# Mutating a minibinder against an Acinetobacter antitoxin

Target, an antitoxin from Acinetobacter: MKVVTYSDLRKNLATVLDGVIDDHSPVLVTRQNNQTAVLISLDDFNAYEETAHLLKNPANAKRLRDSIAQIEAGKTINRELIEE

Starting binder: SEELIEEIREFAREILRVLQRQARRIRRPEVREELVEIFERREEDFTAESAERLHRELREIIARHPPGLLERIIENNFELLLANLEIIEALERQ

Structure prediction before any mutation:
């Protein structure tokens, strides 16, 4: 992640924002009080939020767990038949 | 079961719709157009085998420039789609 000081951001705000937006590249802004912030484009933030909502759906988690359990049950039966 | 397979297919469709929206947000026009072409294919053209080939193509497109956050999100979501397609194939063989 690119790091920019508060002073450099103040001097170069337009250029830094253009890079954040055009390159999809968030910037870490450092401050004197040991606090930091991230500058991120709205499009990138929305993509993160869409992905988060996709993954938080509990029905999808259940579907995957049930699928894995069924596959593992099938593998156990097939291994037994092959070894005989 | 047939019901479980259809539920995983619906999740795969949702992932593909997210990929389509995210690809349209890519700022570099040549990268955007190539990614949109990958994700705008017909659903039936996405098998576990074809998705592996498309994954290599997607990585090559993204690697032409230093990847930003959106490109990494897109690649990760495509890997999730591929995993779902592999799960469907495994279930269908049972």
């Amino acid at each position: 992640m690119k790091v920019v000081t508060y002073s450099d951001l103040r001097k170069n705000l337009a250029t830094v924002l253009d890079g954040v937006i055009d390159d999809h590249s968030p910037v870490l802004v450092t401050r004197q009080n040991n606090q930091t912030a991230v500058l991120i484009s709205l499009d990138d933030f929305n993509a993160y939020e869409e992905t988060a909502h996709l993954l938080k759906n509990p029905a999808n988690a259940k579907r995957l767990r049930d699928s894995i359990a069924q596959i593992e049950a099938g593998k156990t039966i097939n291994r037994e038949l092959i070894e005989e | 079961s047939e019901e479980l397979i259809e539920e995983i297919r619906e999740f795969a469709r949702e992932i593909l719709r997210v990929l389509q929206r995210q690809a349209r947000r890519i700022r570099r026009p040549e990268v955007r157009e190539e990614l949109v072409e990958i994700f705008e294919r017909r659903e039936e053209d996405f098998t576990a085998e074809s998705a592996e080939r498309l994954h290599r193509e997607l990585r090559e497109i993204i690697a032409r420039h230093p990847p930003g956050l959106l490109e990494r999100i897109i690649e990760n979501n495509f890997e999730l789609l591929l995993a779902n397609l592999e799960i469907i194939e495994a279930l269908e063989r049972q």

All structures and binding outcomes here are computed predictions, not measurements.

## Design 1: Gln22Tyr, Arg27Leu

Binder Gln22, in helix 1, hydrogen-bonds to target Thr51 and the Ala47 backbone. Binder Arg27, in a loop, lies against target Ile21 and His24 and salt-bridges Asp22. The double mutant is a far poorer predicted binder, with no reliable pose. Losing these polar anchors may explain it, and the starting design remains the baseline.

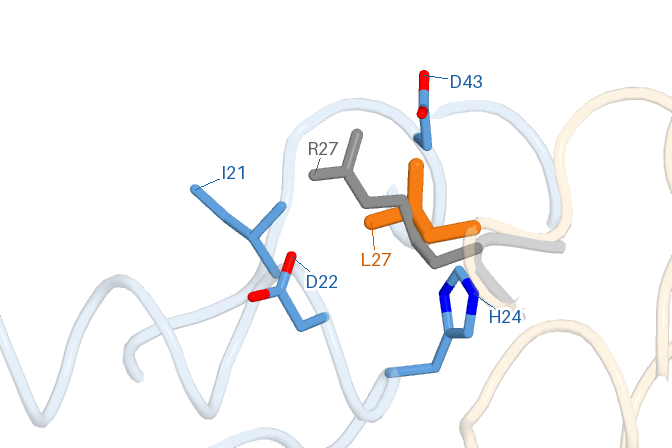
Arg27Leu overlaid on the earlier pose near target Ile21, Asp22 and His24, with the old side chain gray, the new orange and the target blue. Throughout, dashed lines are the polar contacts of just the one model drawn; a bond that most other predictions lack is treated as absent in the text.

## Design 2: Phe11Ser, Asn77Leu

Phe11, in the binder's helix 1, rests on target Leu54, Asn60 and Leu64, while Asn77, in helix 4, hydrogen-bonds to target Thr51. Replacing both gives a far poorer predicted binder that finds no convincing placement. Leucine cannot make that hydrogen bond, though the two effects are inseparable here.

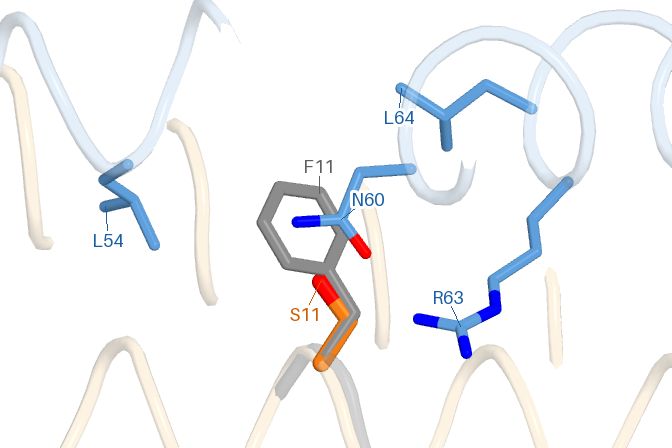
Phe11Ser overlaid on the earlier pose near target Leu54, Asn60 and Leu64.

## Design 3: Ile8Val

Binder Ile8 leans on target Arg63. Predicted binding is about the same, so the baseline stays. Valine only grazes target Arg63 and Ser67, suggesting this packing matters little.

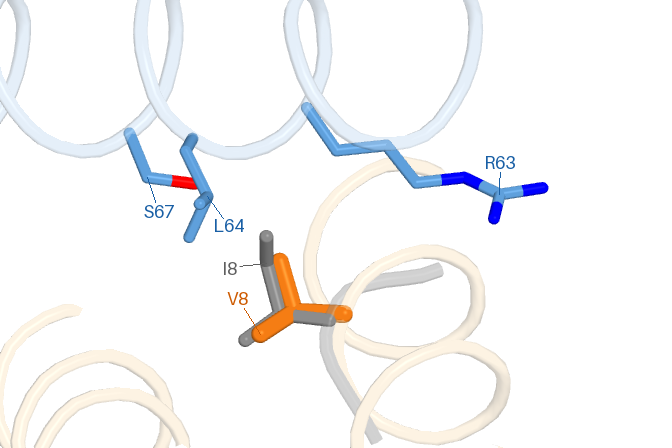
Ile8Val near target Arg63, Leu64 and Ser67.

## Design 4: Val18Met, Arg28Met

Binder Val18 brushes target Glu50 and Leu54, and loop residue Arg28 salt-bridges target Asp23. The result is a comparable predicted binder and is not kept. Met18 packs against target Glu50, Thr51 and Leu54, while Met28 loses contact. The changes may cancel, or both may be minor.

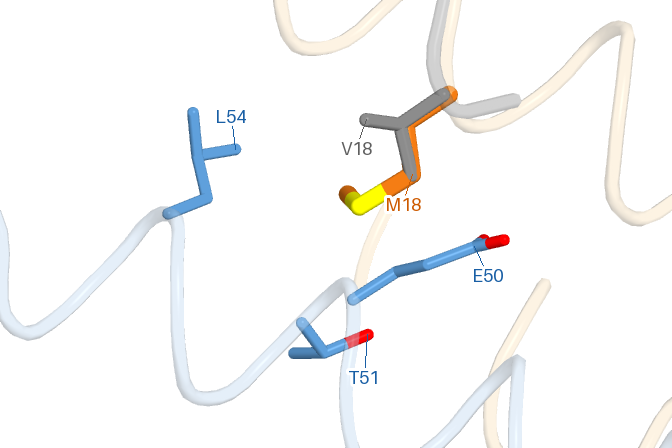
Val18Met near target Glu50, Thr51 and Leu54.

## Design 5: Glu79Thr, Asn84Ser, Ile87Glu

In binder helix 4, Glu79 has no lasting contact, Asn84 grazes target Leu64, and Ile87 skims target Leu64, Ser67 and Ile71. This is a better predicted binder and becomes the baseline. Glu87 salt-bridges target Arg63 and hydrogen-bonds to Ser67, although the binder's Ser1 and Leu4 lose contacts. The charge pair is the likeliest contributor, but it is not tested alone.

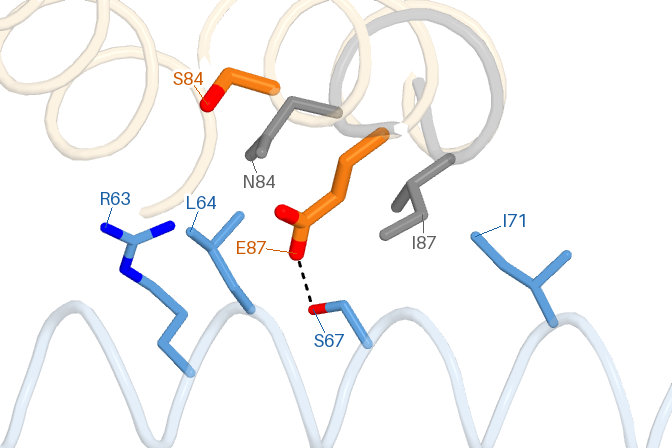
Ile87Glu and Asn84Ser near target Arg63, Leu64, Ser67 and Ile71.

## Design 6: Asn77Leu, Glu87Gln

Binder Asn77 bonds to target Thr51, and Glu87 to target Arg63 and Ser67. The mutant is a far poorer predicted binder. Leu77 hardly reaches the target, Gln87 merely rests on target Ser67, and helix 1 loses contacts too. Removing both sets of polar bonds probably loosens the fit.

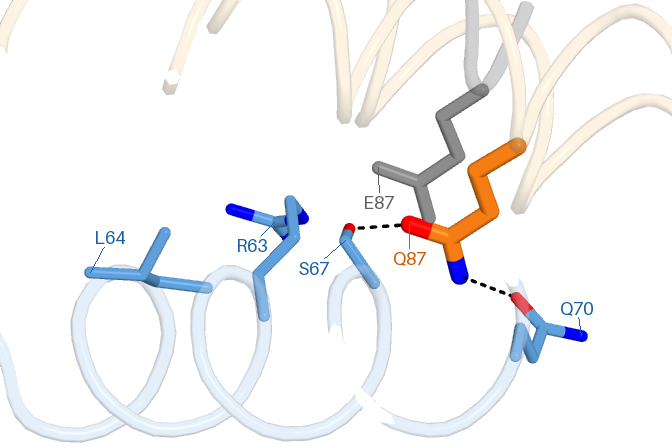
Glu87Gln near target Arg63, Ser67 and Gln70.

## Design 7: Leu4Trp, Val18Tyr

Binder Leu4 grazes target Arg63, and Val18 sits on target Leu54. The aromatic pair yields a far poorer predicted binder with no dependable pose. Either ring might crowd the interface, but there are no contacts to confirm this.

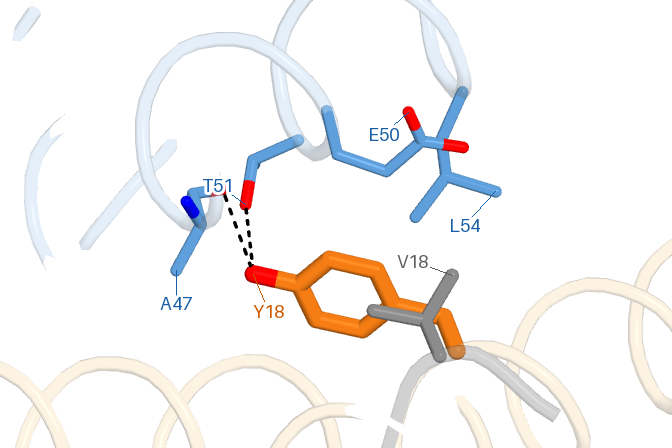
Val18Tyr near target Glu50, Thr51 and Leu54.

## Design 8: Leu4Phe, Arg25Glu, Glu87Gln

Binder Leu4 brushes target Arg63, Glu87 salt-bridges it, and Arg25 pairs with target Glu50 while touching Asp43. Together the mutations make a poorer predicted binder. Phe4 and Gln87 pack on target Arg63, but both salt bridges are gone. Glu25 also sits near negative target Asp43, so repulsion may add to the cost.

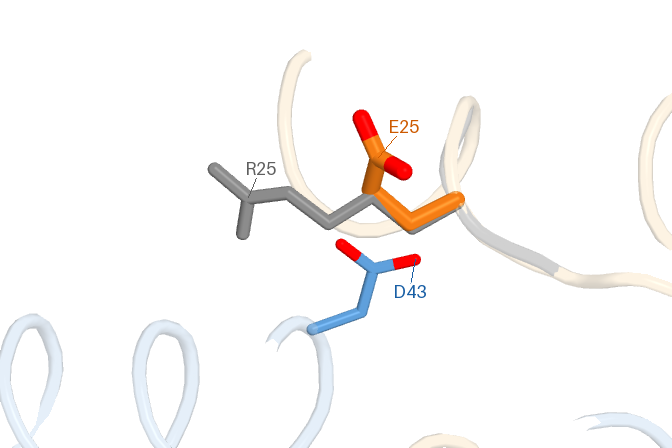
Arg25Glu near target Asp43, with the old binder overlaid on the new pose.

## Design 9: Arg21Lys, Leu70Tyr

Binder Arg21 salt-bridges target Glu50, and Leu70, in helix 4, lies against target His24. A far poorer predicted binder results, its placement uncertain. Lysine keeps the charge, so tyrosine's bulk is the more natural suspect, though unproven.

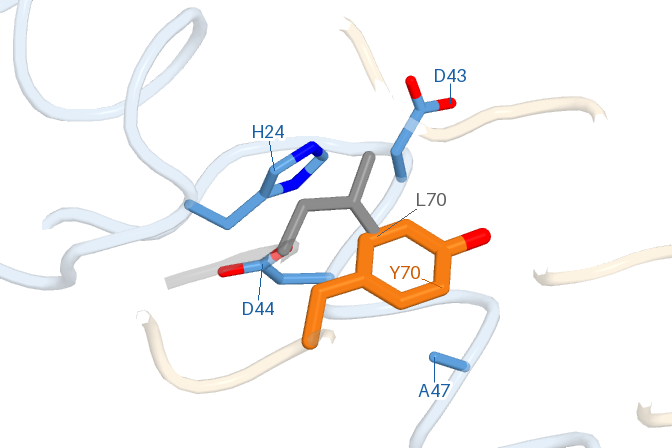
Leu70Tyr near target His24, Asp43 and Asp44.

## Design 10: Glu14Asn, Arg28Phe, Glu87Pro

Binder Glu14 rests on target Leu54, Arg28 now only grazes target Asp23, and Glu87 bonds to target Arg63 and Ser67. This design is a far poorer predicted binder. Asn14 and Phe28 make glancing contacts and Pro87 none. Proline removes the salt bridge and may also distort helix 4.

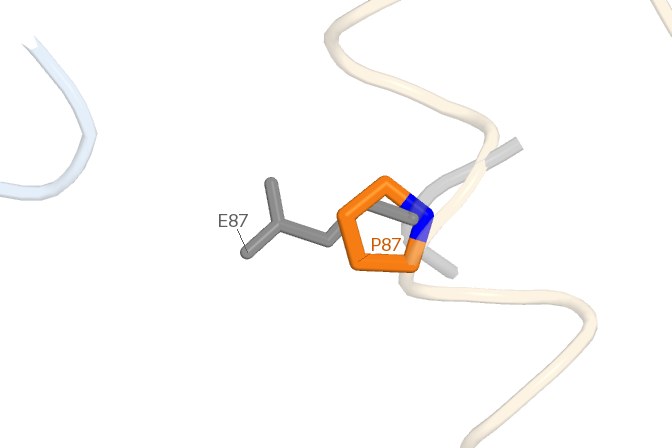
Glu87Pro, with the old binder overlaid on the new pose and no target residue close enough to draw.

## Design 11: Phe11Asp

Binder Phe11 covers target Leu54, Asn60 and Leu64. Aspartate makes a better predicted binder, which becomes the baseline. Asp11 hydrogen-bonds to target Asn57 and salt-bridges Arg63, and binder Leu80, Ala83 and Ser84 now pack on that arginine. A small polar residue seems to suit this polar patch, and may leave room for helix 4.

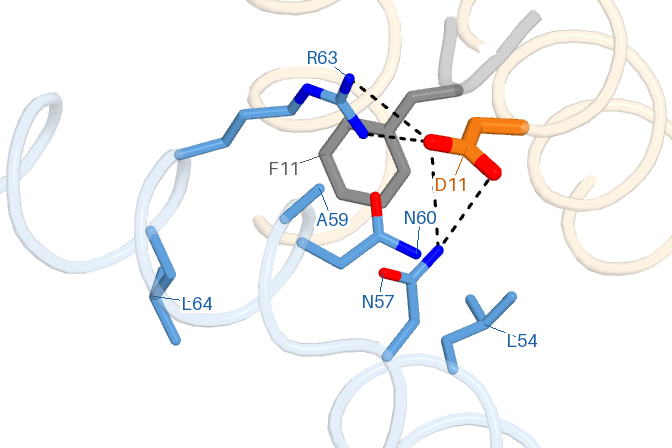
Phe11Asp near target Asn57, Asn60 and Arg63.

## Design 12: Val18Met, Gln22Pro, Glu87Tyr

Binder Val18 touches target Leu54, Gln22 hydrogen-bonds to target Ala47, Glu50 and Thr51, and Glu87 pairs with target Arg63. The combination is a far poorer predicted binder, lacking a credible pose. Met18 was tolerated earlier, which points toward the lost polar bonds or a proline kink in helix 1.

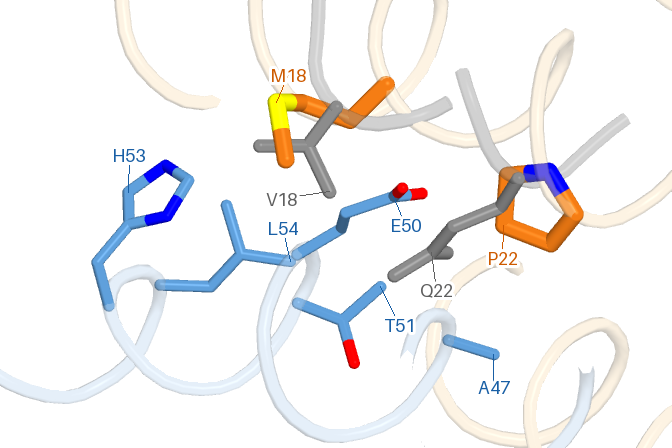
Gln22Pro and Val18Met near target Ala47, Glu50, Thr51 and Leu54.

## Design 13: Asp11Phe, Thr79Phe, Ser84Asn

Binder Asp11 bonds to target Asn57 and Arg63, Thr79 skims target Ser67, and Ser84 rests on Arg63. These changes produce a far poorer predicted binder. Phe11 returns to target Leu54 and Asn60, Phe79 reaches target Ile71, and binder Asn84 and Leu80 draw away from Arg63. Undoing Phe11Asp probably accounts for part of the loss.

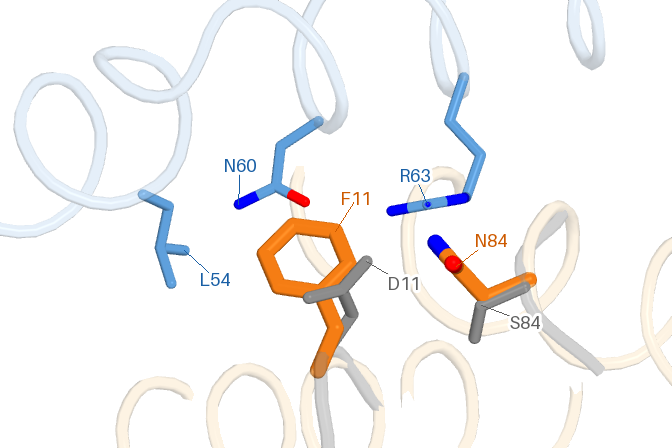
Asp11Phe and Ser84Asn near target Leu54, Asn60 and Arg63, with the old binder overlaid on the new pose.

## Design 14: Leu80Tyr

Binder Leu80 packs against target Arg63 and Leu64. This single change gives a far poorer predicted binder. Tyr80 contacts target Leu55 and Leu64 instead, while binder Ala83 leaves Arg63 and Gln22 loses its bond to target Thr51. The ring appears too large to fit without shifting the binder.

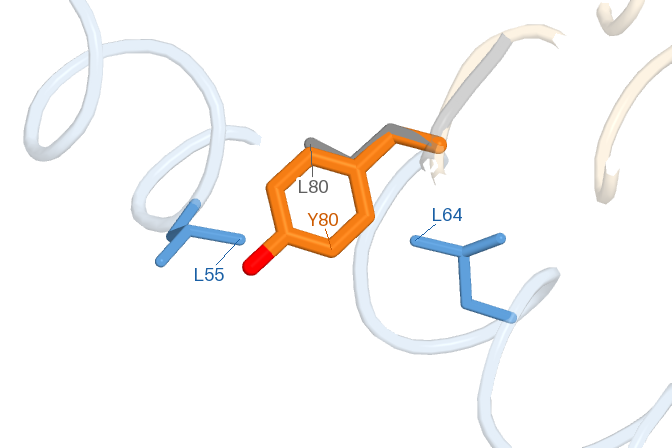
Leu80Tyr near target Leu55 and Leu64, with the old binder overlaid on the new pose.

## Design 15: Ile15Val, Ile26Leu, Glu89Ala

Binder Ile15 sits on target Leu54, Ile26 brushes target His24, and Glu89 has no lasting partner. The mutant is neither a better nor a poorer predicted binder, and is set aside. All three positions keep their previous contacts, which may explain the unchanged outcome.

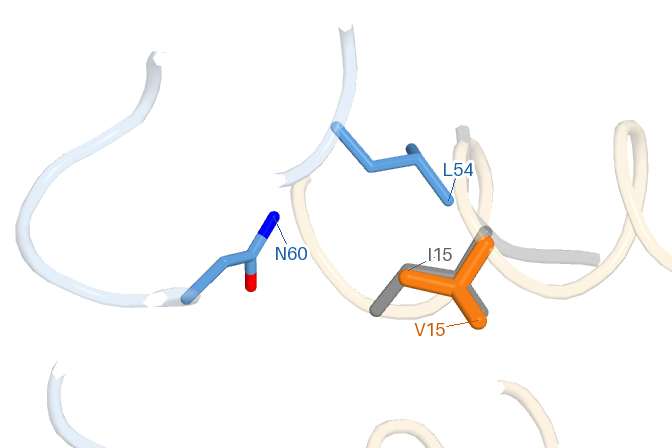
Ile15Val near target Leu54 and Asn60.

## Design 16: Ile15Val, Asn76Leu

Binder Ile15 touches target Leu54, while Asn76, in helix 4, makes no persistent contact. The pair gives a better predicted binder and a new baseline. Val15 stays on Leu54, and Leu76 packs against target Leu64. Since Ile15Val brought no gain in the previous combination, the added hydrophobic contact is the likelier cause.

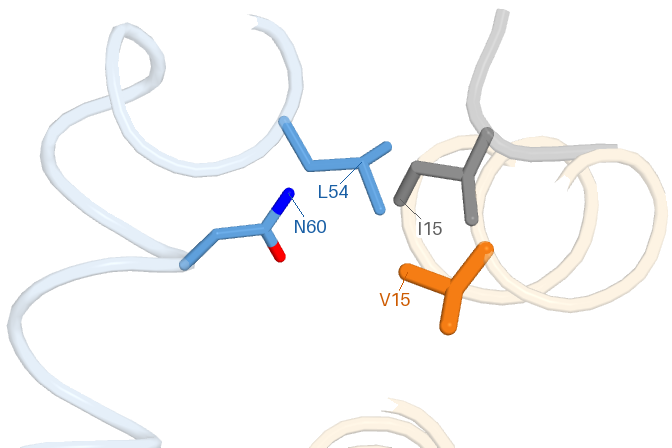
Ile15Val near target Leu54 and Asn60.

## Design 17: Asp11Ser

Binder Asp11 hydrogen-bonds to target Asn57 and salt-bridges Arg63. With serine the design is an equivalent predicted binder, so aspartate stays. Ser11 hydrogen-bonds to target Asn60 instead. Small size and polarity thus seem to matter more than charge, and suspicion for Design 2 shifts toward Asn77Leu.

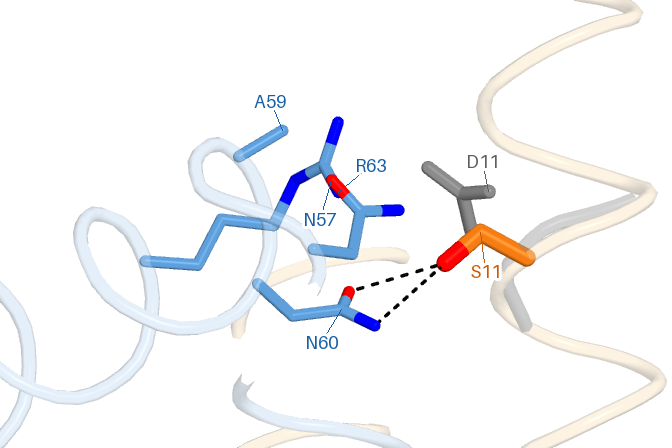
Asp11Ser near target Asn57, Asn60 and Arg63.

## Design 18: Val18Arg, Glu52Val

Binder Val18 rests on target Leu54, and Glu52, in helix 3, lies against like-charged target Glu84. The outcome is a poorer predicted binder. Val52 packs on target Asn78, Leu81 and Ile82, and Arg18 on Glu50 and Leu54. However, binder Gln22 loses hydrogen bonds and Arg25 its salt bridge, perhaps because Arg18 crowds target Glu50.

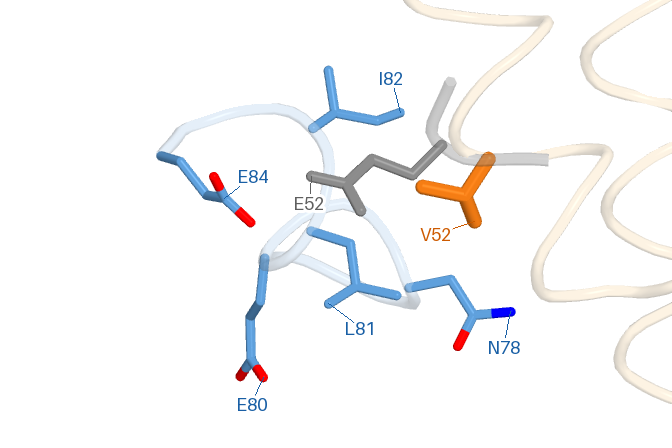
Glu52Val near target Asn78, Leu81, Ile82 and Glu84.

## Design 19: Arg21Leu, Arg28Lys, Arg56Leu

Binder Arg21 and Arg28 salt-bridge target Glu50 and Asp23 respectively, while Arg56 has no stable contact. The mutant is a similar predicted binder and is not adopted. Leu21 and Lys28 only graze those partners and Leu56 makes no contact, so both bridges look dispensable.

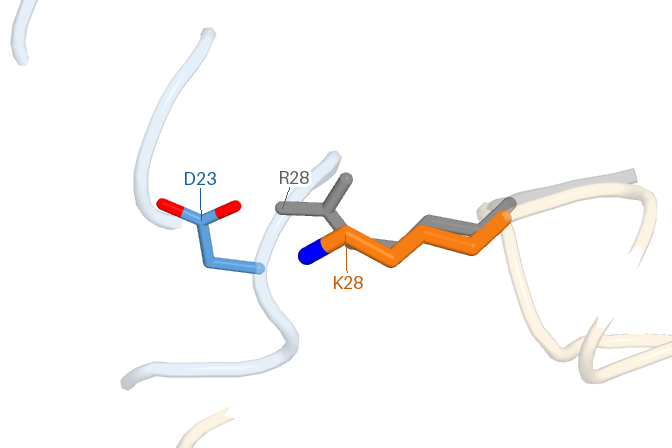
Arg28Lys near target Asp23.

## The resulting binder

Design 16 is the best overall, a far better predicted binder than the start, with a confidently modelled interface. It carries Phe11Asp, Ile15Val, Asn76Leu, Glu79Thr, Asn84Ser and Ile87Glu.

Final sequence: SEELIEEIREDAREVLRVLQRQARRIRRPEVREELVEIFERREEDFTAESAERLHRELREIIARHPPGLLERIIELNFTLLLASLEEIEALERQ

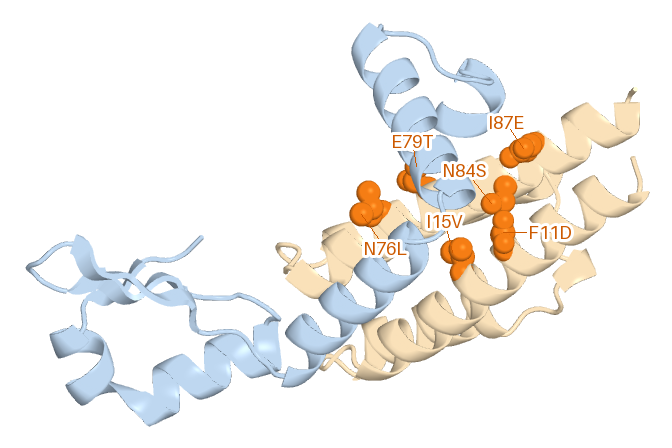
The final complex, with the target pale blue, the binder pale orange and side chains that differ from the start as orange spheres.

## What this target wants

The predictions favor compact aliphatic side chains on the target's leucines: binder Val15 and Val18 on Leu54, and Leu76 on Leu64, with Leu80 alongside. Binder Leu69, Leu70 and Ile73 cover the patch around target His24 and Ala47.

They also favor a small polar residue at binder position 11 and glutamate at 87, facing target Arg63. Binder Gln22 and Asn77 supply hydrogen bonds to target Thr51, while Arg25 and Arg27 meet target Glu50 and Asp22. Every design replacing Gln22, Arg25, Arg27, Asn77 or Glu87 is a poorer predicted binder, although none isolates a single one. Binder positions 8, 21 and 28 seem more forgiving.

The clearest things to avoid are aromatic rings at binder positions 11 and 80. With less certainty, the predictions also disfavor tyrosine at 18 or 70, proline in the contacting helices, and negative charge beside target Asp43.